# Editing a minibinder against isopentenyl-diphosphate delta-isomerase

The starting design is a 72-residue minibinder that lays its β-strands and loops across isopentenyl-diphosphate delta-isomerase from Chlamydiota. Every structure and binding outcome here is a computer prediction, not a measurement.

Target sequence: MIAANESRFVLRVNQLDQPLGLIEKYEAHRKGLLHRAFSVFLFRHFNSSFQLLLHQRALKKYHSGGLWTNTCCSHAEKTTPLEQTAKNRLKMEMGFSCKLDLIGSFYYKANVGNEMIEHEIDHVFIGLHNPRFIRPNPQEVQNYKWVDVEILQRLPQKSREEFTVWFFQGLELASNFIKIFPIE

Starting binder: MIKIKVKAKPIYGSARFKNESFSLEDILDIEIEGLTRKQYIVKKDDDVYLIVQQENSEGFIFGTYIFRLEEE

Predicted starting complex, target first:
């Protein structure tokens, strides 16, 4: 199902994250072409610690269905600023909005099943917010939960297989940043 | 001028800096072509941190390094 330009196309980039144009999403993943993405990590304070809002990807997602991941993630759009794209995606997937801060990016390349390859510069946004309601979109998200960051950092290797391939690299950046440079 | 020796212990972003302490000048010399550097000094509790961020030409933050600063 094609719902929007972002859902059909991804923005190719070079190793310095400079745009090279759009490419069809399946072709990018089949060929492992480098493209721009984002990940949202939403934290809240709870009992003097941080909890992270995780979501479980809907089973019918084109890759990594049923795996747990950070609050929300997707691909850059050609014309919409990345922060606005991240806010729009958070609203569409989880049913709420909050302030997001861009804190960095990381590079990864990974096989994600069916000979498809994720090859991304993944921009990390963090937020500090406790929404009154979470309304997941069942086309994108099948479940959600709040988990103590310390528990996530100590997961045994076998449990890490229940998570998307990018999750722990993003978690390391986001969790180290929020502990040192807290946001409001 | 008083010179105070400060070493920086890597906390994050550290493949280049793993397992070593560095002088502040060594950290300020980290550059990547095509990127602009930003830096912040942050005091948290009793520790002082340096956060170095690189921006690409579109203003996105690319590369983040976090160091704890210590007197030698």
């Amino acid at each position: 199902m094609i719902a929007a330009n972002e859902s059909r196309f991804v923005l190719r980039v070079n190793q310095l994250d400079q745009p090279l144009g759009l490419i069809e999403k399946y072709e990018a993943h089949r060929k492992g072409l480098l493209h721009r993405a984002f990940s949202v990590f939403l934290f809240r304070h709870f009992n003097s610690s941080f909890q992270l809002l995780l979501h479980q990807r809907a089973l019918k997602k084109y890759h990594s269905g049923g795996l747990w991941t950070n609050t929300c993630c997707s691909h850059a759009e050609k014309t919409t600023p990345l922060e606005q794209t991240a806010k729009n995606r958070l609203k569409m997937e989880m049913g709420f909005s909050c302030k997001l801060d861009l804190i960095g990016s990381f590079y990864y390349k990974a096989n994600v099943g069916n000979e498809m390859i994720e090859h991304e510069i993944d921009h990390v946004f963090i937020g500090l917010h406790n929404p009154r309601f979470i309304r997941p979109n069942p086309q994108e998200v099948q479940n959600y939960k709040w988990v103590d960051v310390e528990i996530l950092q100590r997961l045994p290797q076998k449990s890490r297989e229940e998570f998307t391939v990018w999750f722990f690299q993003g978690l390391e950046l986001a969790s180290n940043f929020i502990k040192i440079f807290p946001i409001e | 001028m008083i010179k105070i020796k400060v070493k920086a212990k890597p906390i994050y972003g550290s493949a280049r800096f793993k397992n070593e302490s560095f002088s502040l000048e060594d950290i300020l010399d980290i550059e990547i072509e095509g990127l602009t550097r930003k830096q912040y000094i942050v005091k948290k509790d009793d520790d002082v941190y340096l956060i170095v961020q690189q921006e690409n030409s579109e203003g996105f933050i690319f590369g983040t390094y976090i160091f704890r600063l210590e007197e030698e």

The binder's Tyr12, Val42, Tyr49, Ile51 and Ile66 cover a largely helical stretch of the target, from Glu172 to Phe181. Its Gln53 and Thr64 hydrogen-bond to the backbone of the target's Ile103, on a strand. Nearby, a binder loop carrying Glu58, Phe60 and Ile61 reaches from that strand to the target's Arg36. This design is the current lead until a variant outperforms it.

## The rim of the interface

The first round pairs Y12F/I41L. The binder's Tyr12 rests on the target's Glu172 and Leu173, while Ile41 has no steady contact. Is binding tightened or loosened?

Greatly loosened, the prediction says, and the variant has no reliable placement. The lost tyrosine hydroxyl may matter, but so may the reshaped side chain at 41.

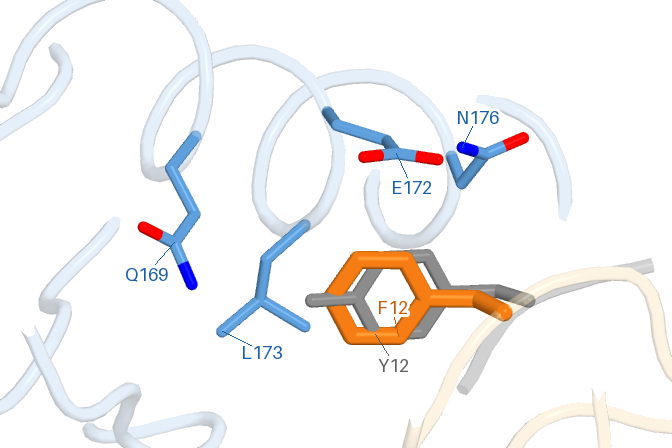
Y12F beside the target's Glu172, Leu173 and Asn176, with the old side chain gray, the new one orange and target residues blue. Throughout, dashed lines are the polar contacts of just the one model drawn; the description keeps to bonds found in a majority of the models.

Val42, on the binder's third strand, lies against the target's Phe181. Could V42W weaken the interaction?

Yes, it is predicted to weaken it severely. No dependable pose emerges, perhaps because tryptophan is too large for the space valine fills.

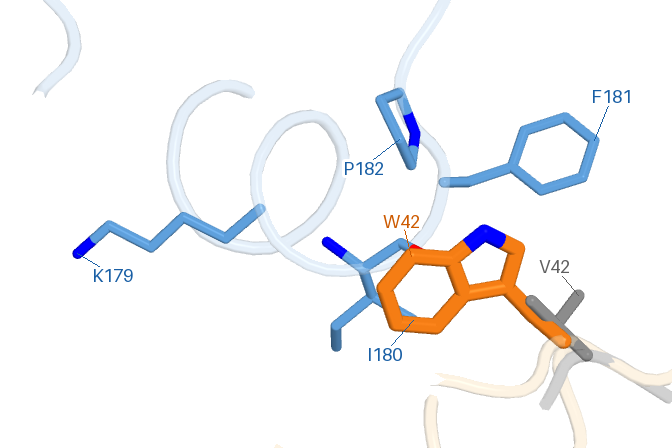
V42W laid onto the earlier pose, near the target's Ile180 and Phe181.

The binder's loop residue Asn56 hydrogen-bonds to both the side chain and backbone of the target's Asp17. Would N56F count as affinity maturation?

No, predicted affinity erodes sharply, and the binder's position becomes uncertain. Phenylalanine can make neither bond and is probably a poor neighbor for a carboxylate.

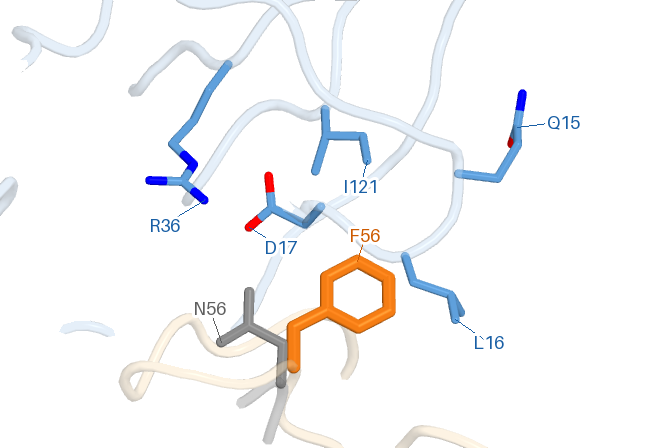
N56F laid onto the earlier pose, near the target's Leu16 and Asp17.

## Strands facing the target's helical stretch

Ser14, on the binder's first strand, has no steady partner. Is S14V worth pursuing?

Yes, it is predicted to bind better and becomes the current lead. Val14 grazes the target's Ser105 and Leu173, and the binder's Tyr12 now also reaches the target's Asn176, though Asn56 loses its bond to the side chain of the target's Asp17. Valine suits β-strands and adds nonpolar surface, so it may help seat this edge.

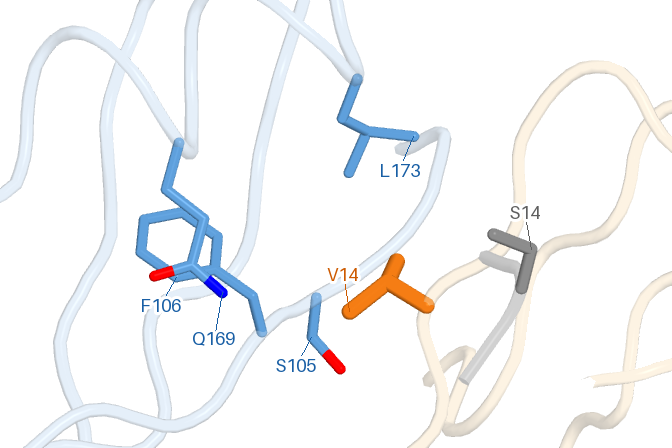
S14V near the target's Ser105 and Leu173, with the old binder laid onto the new pose.

The binder's Tyr49 and Ile66 both lean on the target's Ile180, and Ile66 also meets its Asn176. Does Y49V/I66T tighten or loosen binding?

It loosens modelled binding drastically, leaving no trustworthy pose. Both edits shrink the cover over Ile180, a plausible cause that cannot be assigned to either alone.

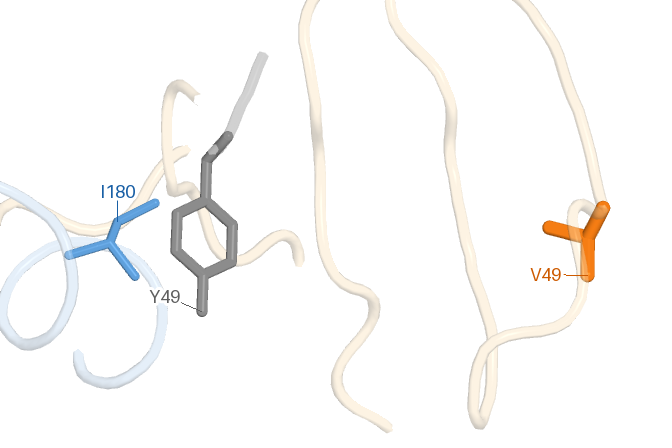
Y49V laid onto the earlier pose, beside the target's Ile180.

The binder's Tyr12 spans the target's Glu172, Leu173 and Asn176, while Gln53 bonds to the backbone of the target's Ile103. Could Y12M/Q53Y weaken the interaction?

Yes, a large loss is expected, and the complex cannot be modelled with confidence. Removing either the ring at 12 or the amide at 53 could be responsible.

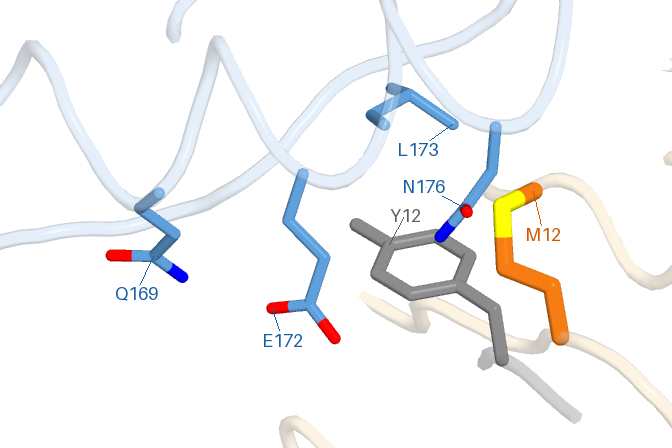
Y12M beside the target's Glu172, Leu173 and Asn176.

Lys44, on the binder's third strand, only brushes the target's Lys179 and Ile180. Would K44S mature affinity?

Yes, predicted affinity rises, and the edit joins the current lead. Ser44 hydrogen-bonds to the backbone of the target's Ile180. That bond may help, as may removing a positive charge near the target's lysine.

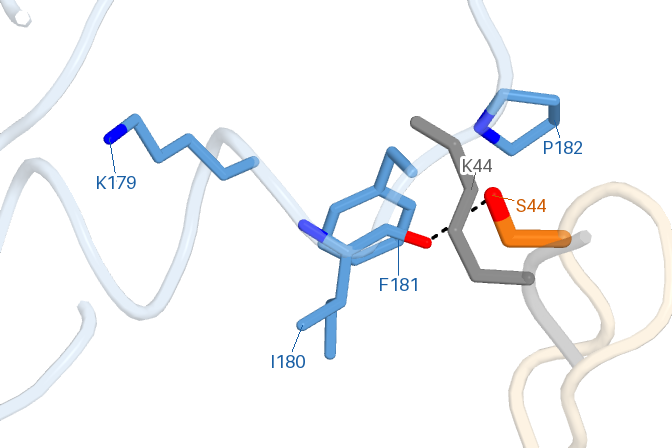
K44S beside the target's Lys179 and Ile180.

The binder's Ile66 now sits against the target's Asn176, Phe177 and Ile180. Is I66L worth pursuing?

No, it is predicted to bind worse. Of those partners Leu66 keeps only Ile180, and Ser44 loses its backbone bond, although the binder's Ile51 picks up the target's Phe177. Isoleucine's branch close to the backbone seems to fit this helix surface better.

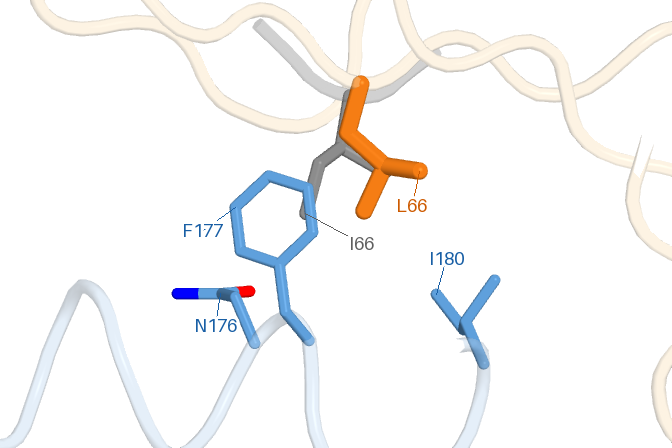
I66L against the target's Asn176, Phe177 and Ile180.

## Around the target's strands

The binder's Arg16 lies in a loop against the target's Ile121, and Gln53 still bonds to the backbone of the target's Ile103. With R16H/Q53E, is binding tighter or looser?

Much looser, by the prediction. His16 hydrogen-bonds to the target's Ser105 and Phe106 and contacts its Tyr107 and Ile121, but Glu53 has no steady partner. Glutamate cannot donate a hydrogen bond as glutamine does, which may outweigh the added contacts, though neither edit is tested alone.

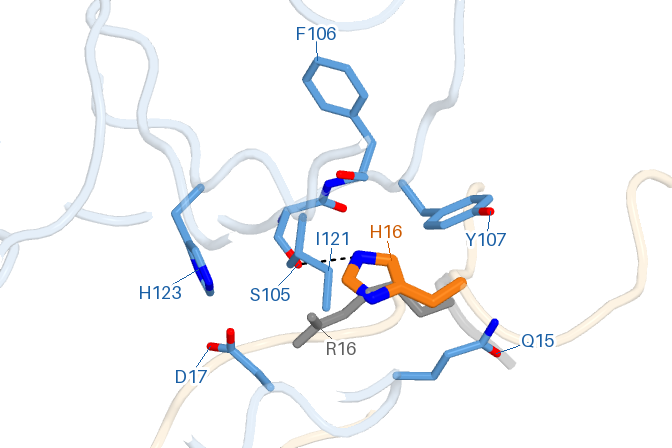
R16H among the target's Ser105, Phe106, Tyr107 and Ile121.

Another round combines V42T/Q53E. The binder's Val42 touches the target's Ile180 and Phe181, and Gln53 holds its usual backbone bond. Could the pair weaken the interaction?

Yes, heavily in the model, which settles on no clear pose. Threonine puts a hydroxyl into a nonpolar contact, but Q53E also appears in the previous setback, so the cause stays open.

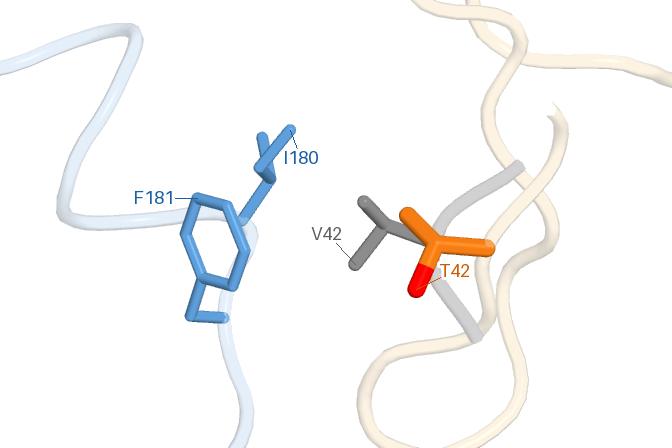
V42T laid onto the earlier pose, beside the target's Ile180 and Phe181.

The binder's Arg16 still rests on the target's Ile121, and its neighbor Phe17 skims the target's Leu16. Would R16V/F17H be affinity-maturing?

Yes, computed affinity improves, and both edits enter the current lead. Val16 nestles against the target's Ser105, Phe106 and Ile121, while His17 makes no steady contact. A compact nonpolar residue plausibly suits this patch, though the gain belongs to the pair.

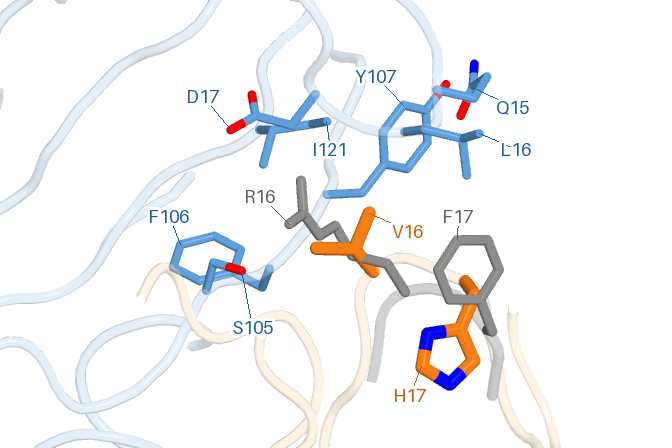
R16V/F17H near the target's Leu16, Ser105, Phe106 and Ile121.

V16Y/I61T replaces that valine together with the binder's Ile61, which lies along the target's Leu102, Ile103 and Gly104 and bonds through its backbone to the target's Ser105. Is this variant worth pursuing?

No, its predicted binding is far worse, with no credible pose. Tyrosine may crowd the patch, or threonine may offer the strand too little nonpolar surface.

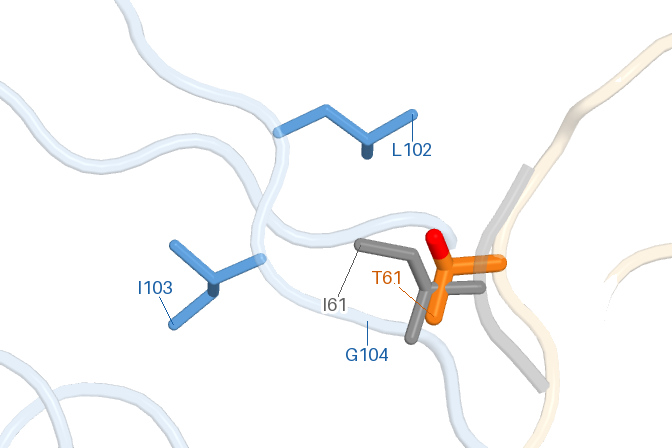
I61T beside the target's Leu102, Ile103 and Gly104.

The binder's Ser44 now rests on the target's Ile180, and Phe62, on the fifth strand, meets the target's Asp17 and His123. Does S44K/F62L tighten or loosen binding?

It tightens predicted binding, and the pair becomes the current lead. The restored Lys44 again makes only glancing contact, while Leu62 lies on the target's Leu16 and Asp17. The binder's Val14, Ile32 and Tyr40 gain the target's Phe106, Leu16 and Phe181, respectively. The smaller leucine may let the surfaces settle together, but its effect is not isolated. Serine at 44 appears dispensable in this setting.

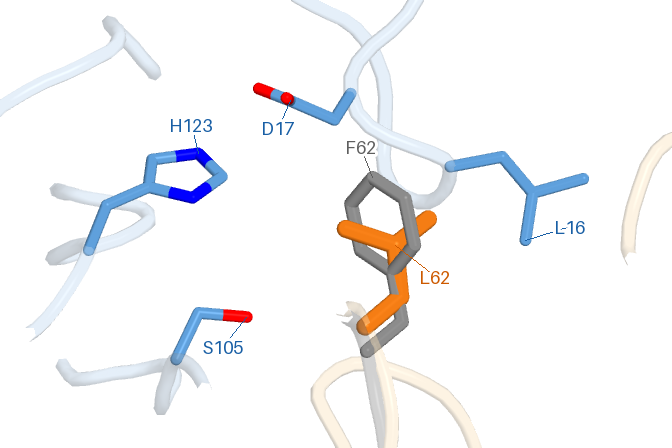
F62L near the target's Leu16, Asp17 and His123.

## Outlying positions and aromatic contacts

Asp26, in the binder's helix, has no steady contact with the target. Could D26E weaken the interaction?

Yes, and the predicted loss is large. Glu26 makes no steady contact either, yet the binder's Tyr12 loses a hydrogen bond it has by now formed with the backbone of the target's Leu173. Val14 also slips off the target's Phe106 and Leu173. The contacts do not explain how so remote an edit does this.

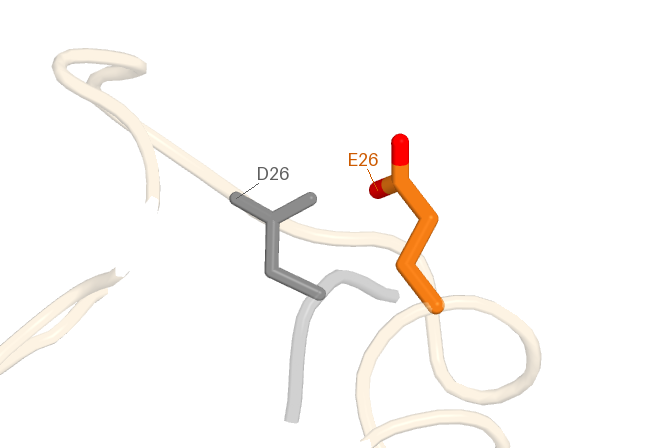
D26E with the old binder laid onto the new pose, and no target residue near enough to draw.

The binder's Gln54 has no steady partner, while Ile66 touches the target's Asn176 and Ile180. Would Q54F/I66L mature affinity?

No, modelled affinity falls steeply. Phe54 finds no partner, Leu66 again keeps only Ile180, and the binder's Tyr12, Val14 and Val16 each lose a contact. Leucine probably contributes, given its earlier result, but Q54F may add to the loss.

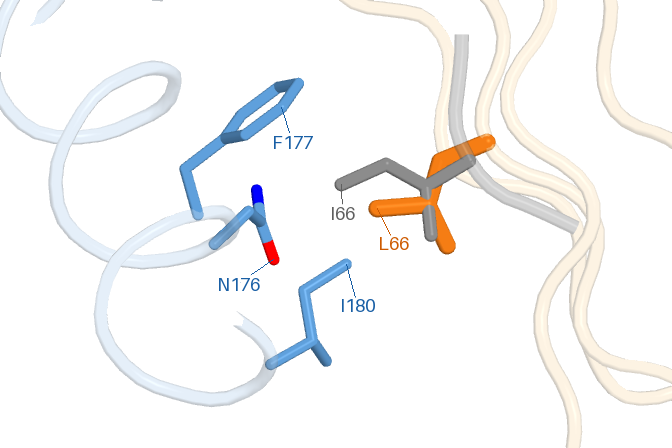
I66L beside the target's Asn176, Phe177 and Ile180.

D26E/F60N joins the remote helix edit to one at the binder's Phe60, which sits among the target's Arg36, Leu82, Leu102 and His123. Is it worth pursuing?

No, it is expected to bind much worse, and its placement is unresolved. Asparagine would probably leave that pocket underfilled, but D26E is costly even alone, so the share due to F60N is unknown.

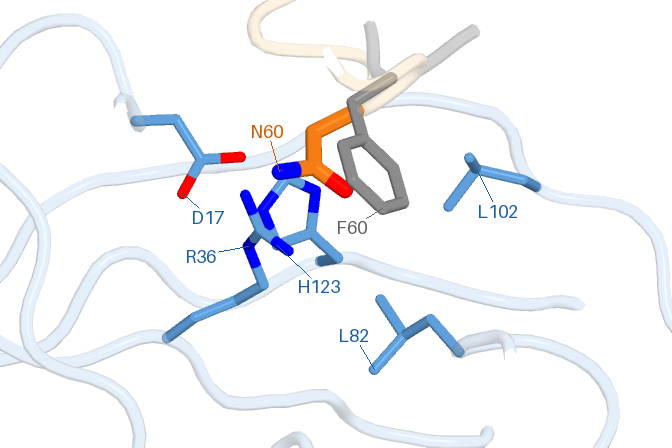
F60N laid onto the earlier pose, among the target's Arg36, Leu82, Leu102 and His123.

The binder's Tyr12 covers the target's Glu172, Leu173 and Asn176 and bonds to the backbone of Leu173. With Y12Q, is binding tightened or loosened?

Strongly loosened, according to the model. Gln12 touches the same residues but hydrogen-bonds to the target's Asn176 instead, and the binder's Ile32 leaves the target's Leu16. A flexible amide apparently cannot replace the broad ring and its hydroxyl.

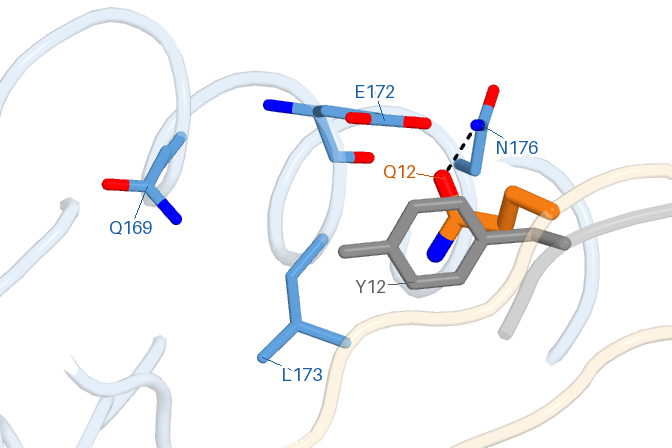
Y12Q beside the target's Glu172, Leu173 and Asn176.

## What this target wants

The best design overall comes from the S44K/F62L round and differs from the start by S14V/R16V/F17H/F62L. It has a confidently modelled interface and is predicted to bind far better than the starting design.

Final binder: MIKIKVKAKPIYGVAVHKNESFSLEDILDIEIEGLTRKQYIVKKDDDVYLIVQQENSEGFILGTYIFRLEEE

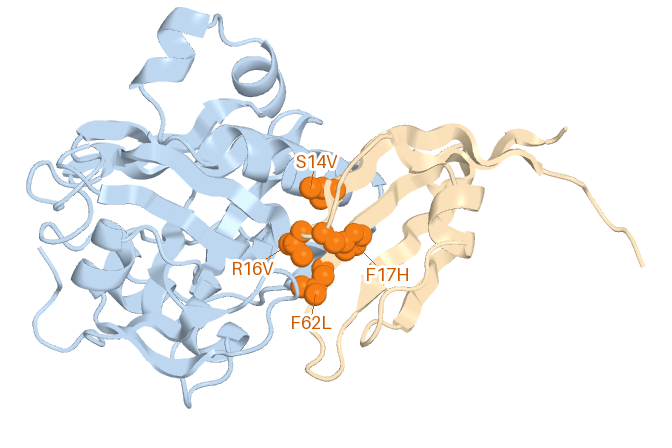
The final complex, with the target pale blue, the binder pale orange and side chains that differ from the start as orange spheres.

Along the target's stretch from Glu172 to Phe181, the predictions favor tyrosine at binder position 12, valine at 42 and isoleucine at 66, each backed by a single edit that fares worse. The binder's Tyr40, Tyr49 and Ile51 complete the cover over the target's Phe177, Ile180 and Phe181.

Near the target's Phe106, the predictions favor small nonpolar side chains, with valine at binder position 14 and, on paired evidence, at 16. Leucine at 62, against the target's Leu16, also rests on paired evidence. The best design keeps Gln53 and Thr64 bonded to the backbone of the target's Ile103, Ile61 along that strand, Phe60 in its pocket and Glu58 in a salt bridge with the target's Arg36, though none of these is tested alone.

The predictions argue against great bulk at binder position 42, phenylalanine at 56 and glutamate at 26, and every variant that replaces Tyr12 or Gln53 fares far worse. They reward close shape fit and intact bonds to the target's backbone more consistently than larger side chains.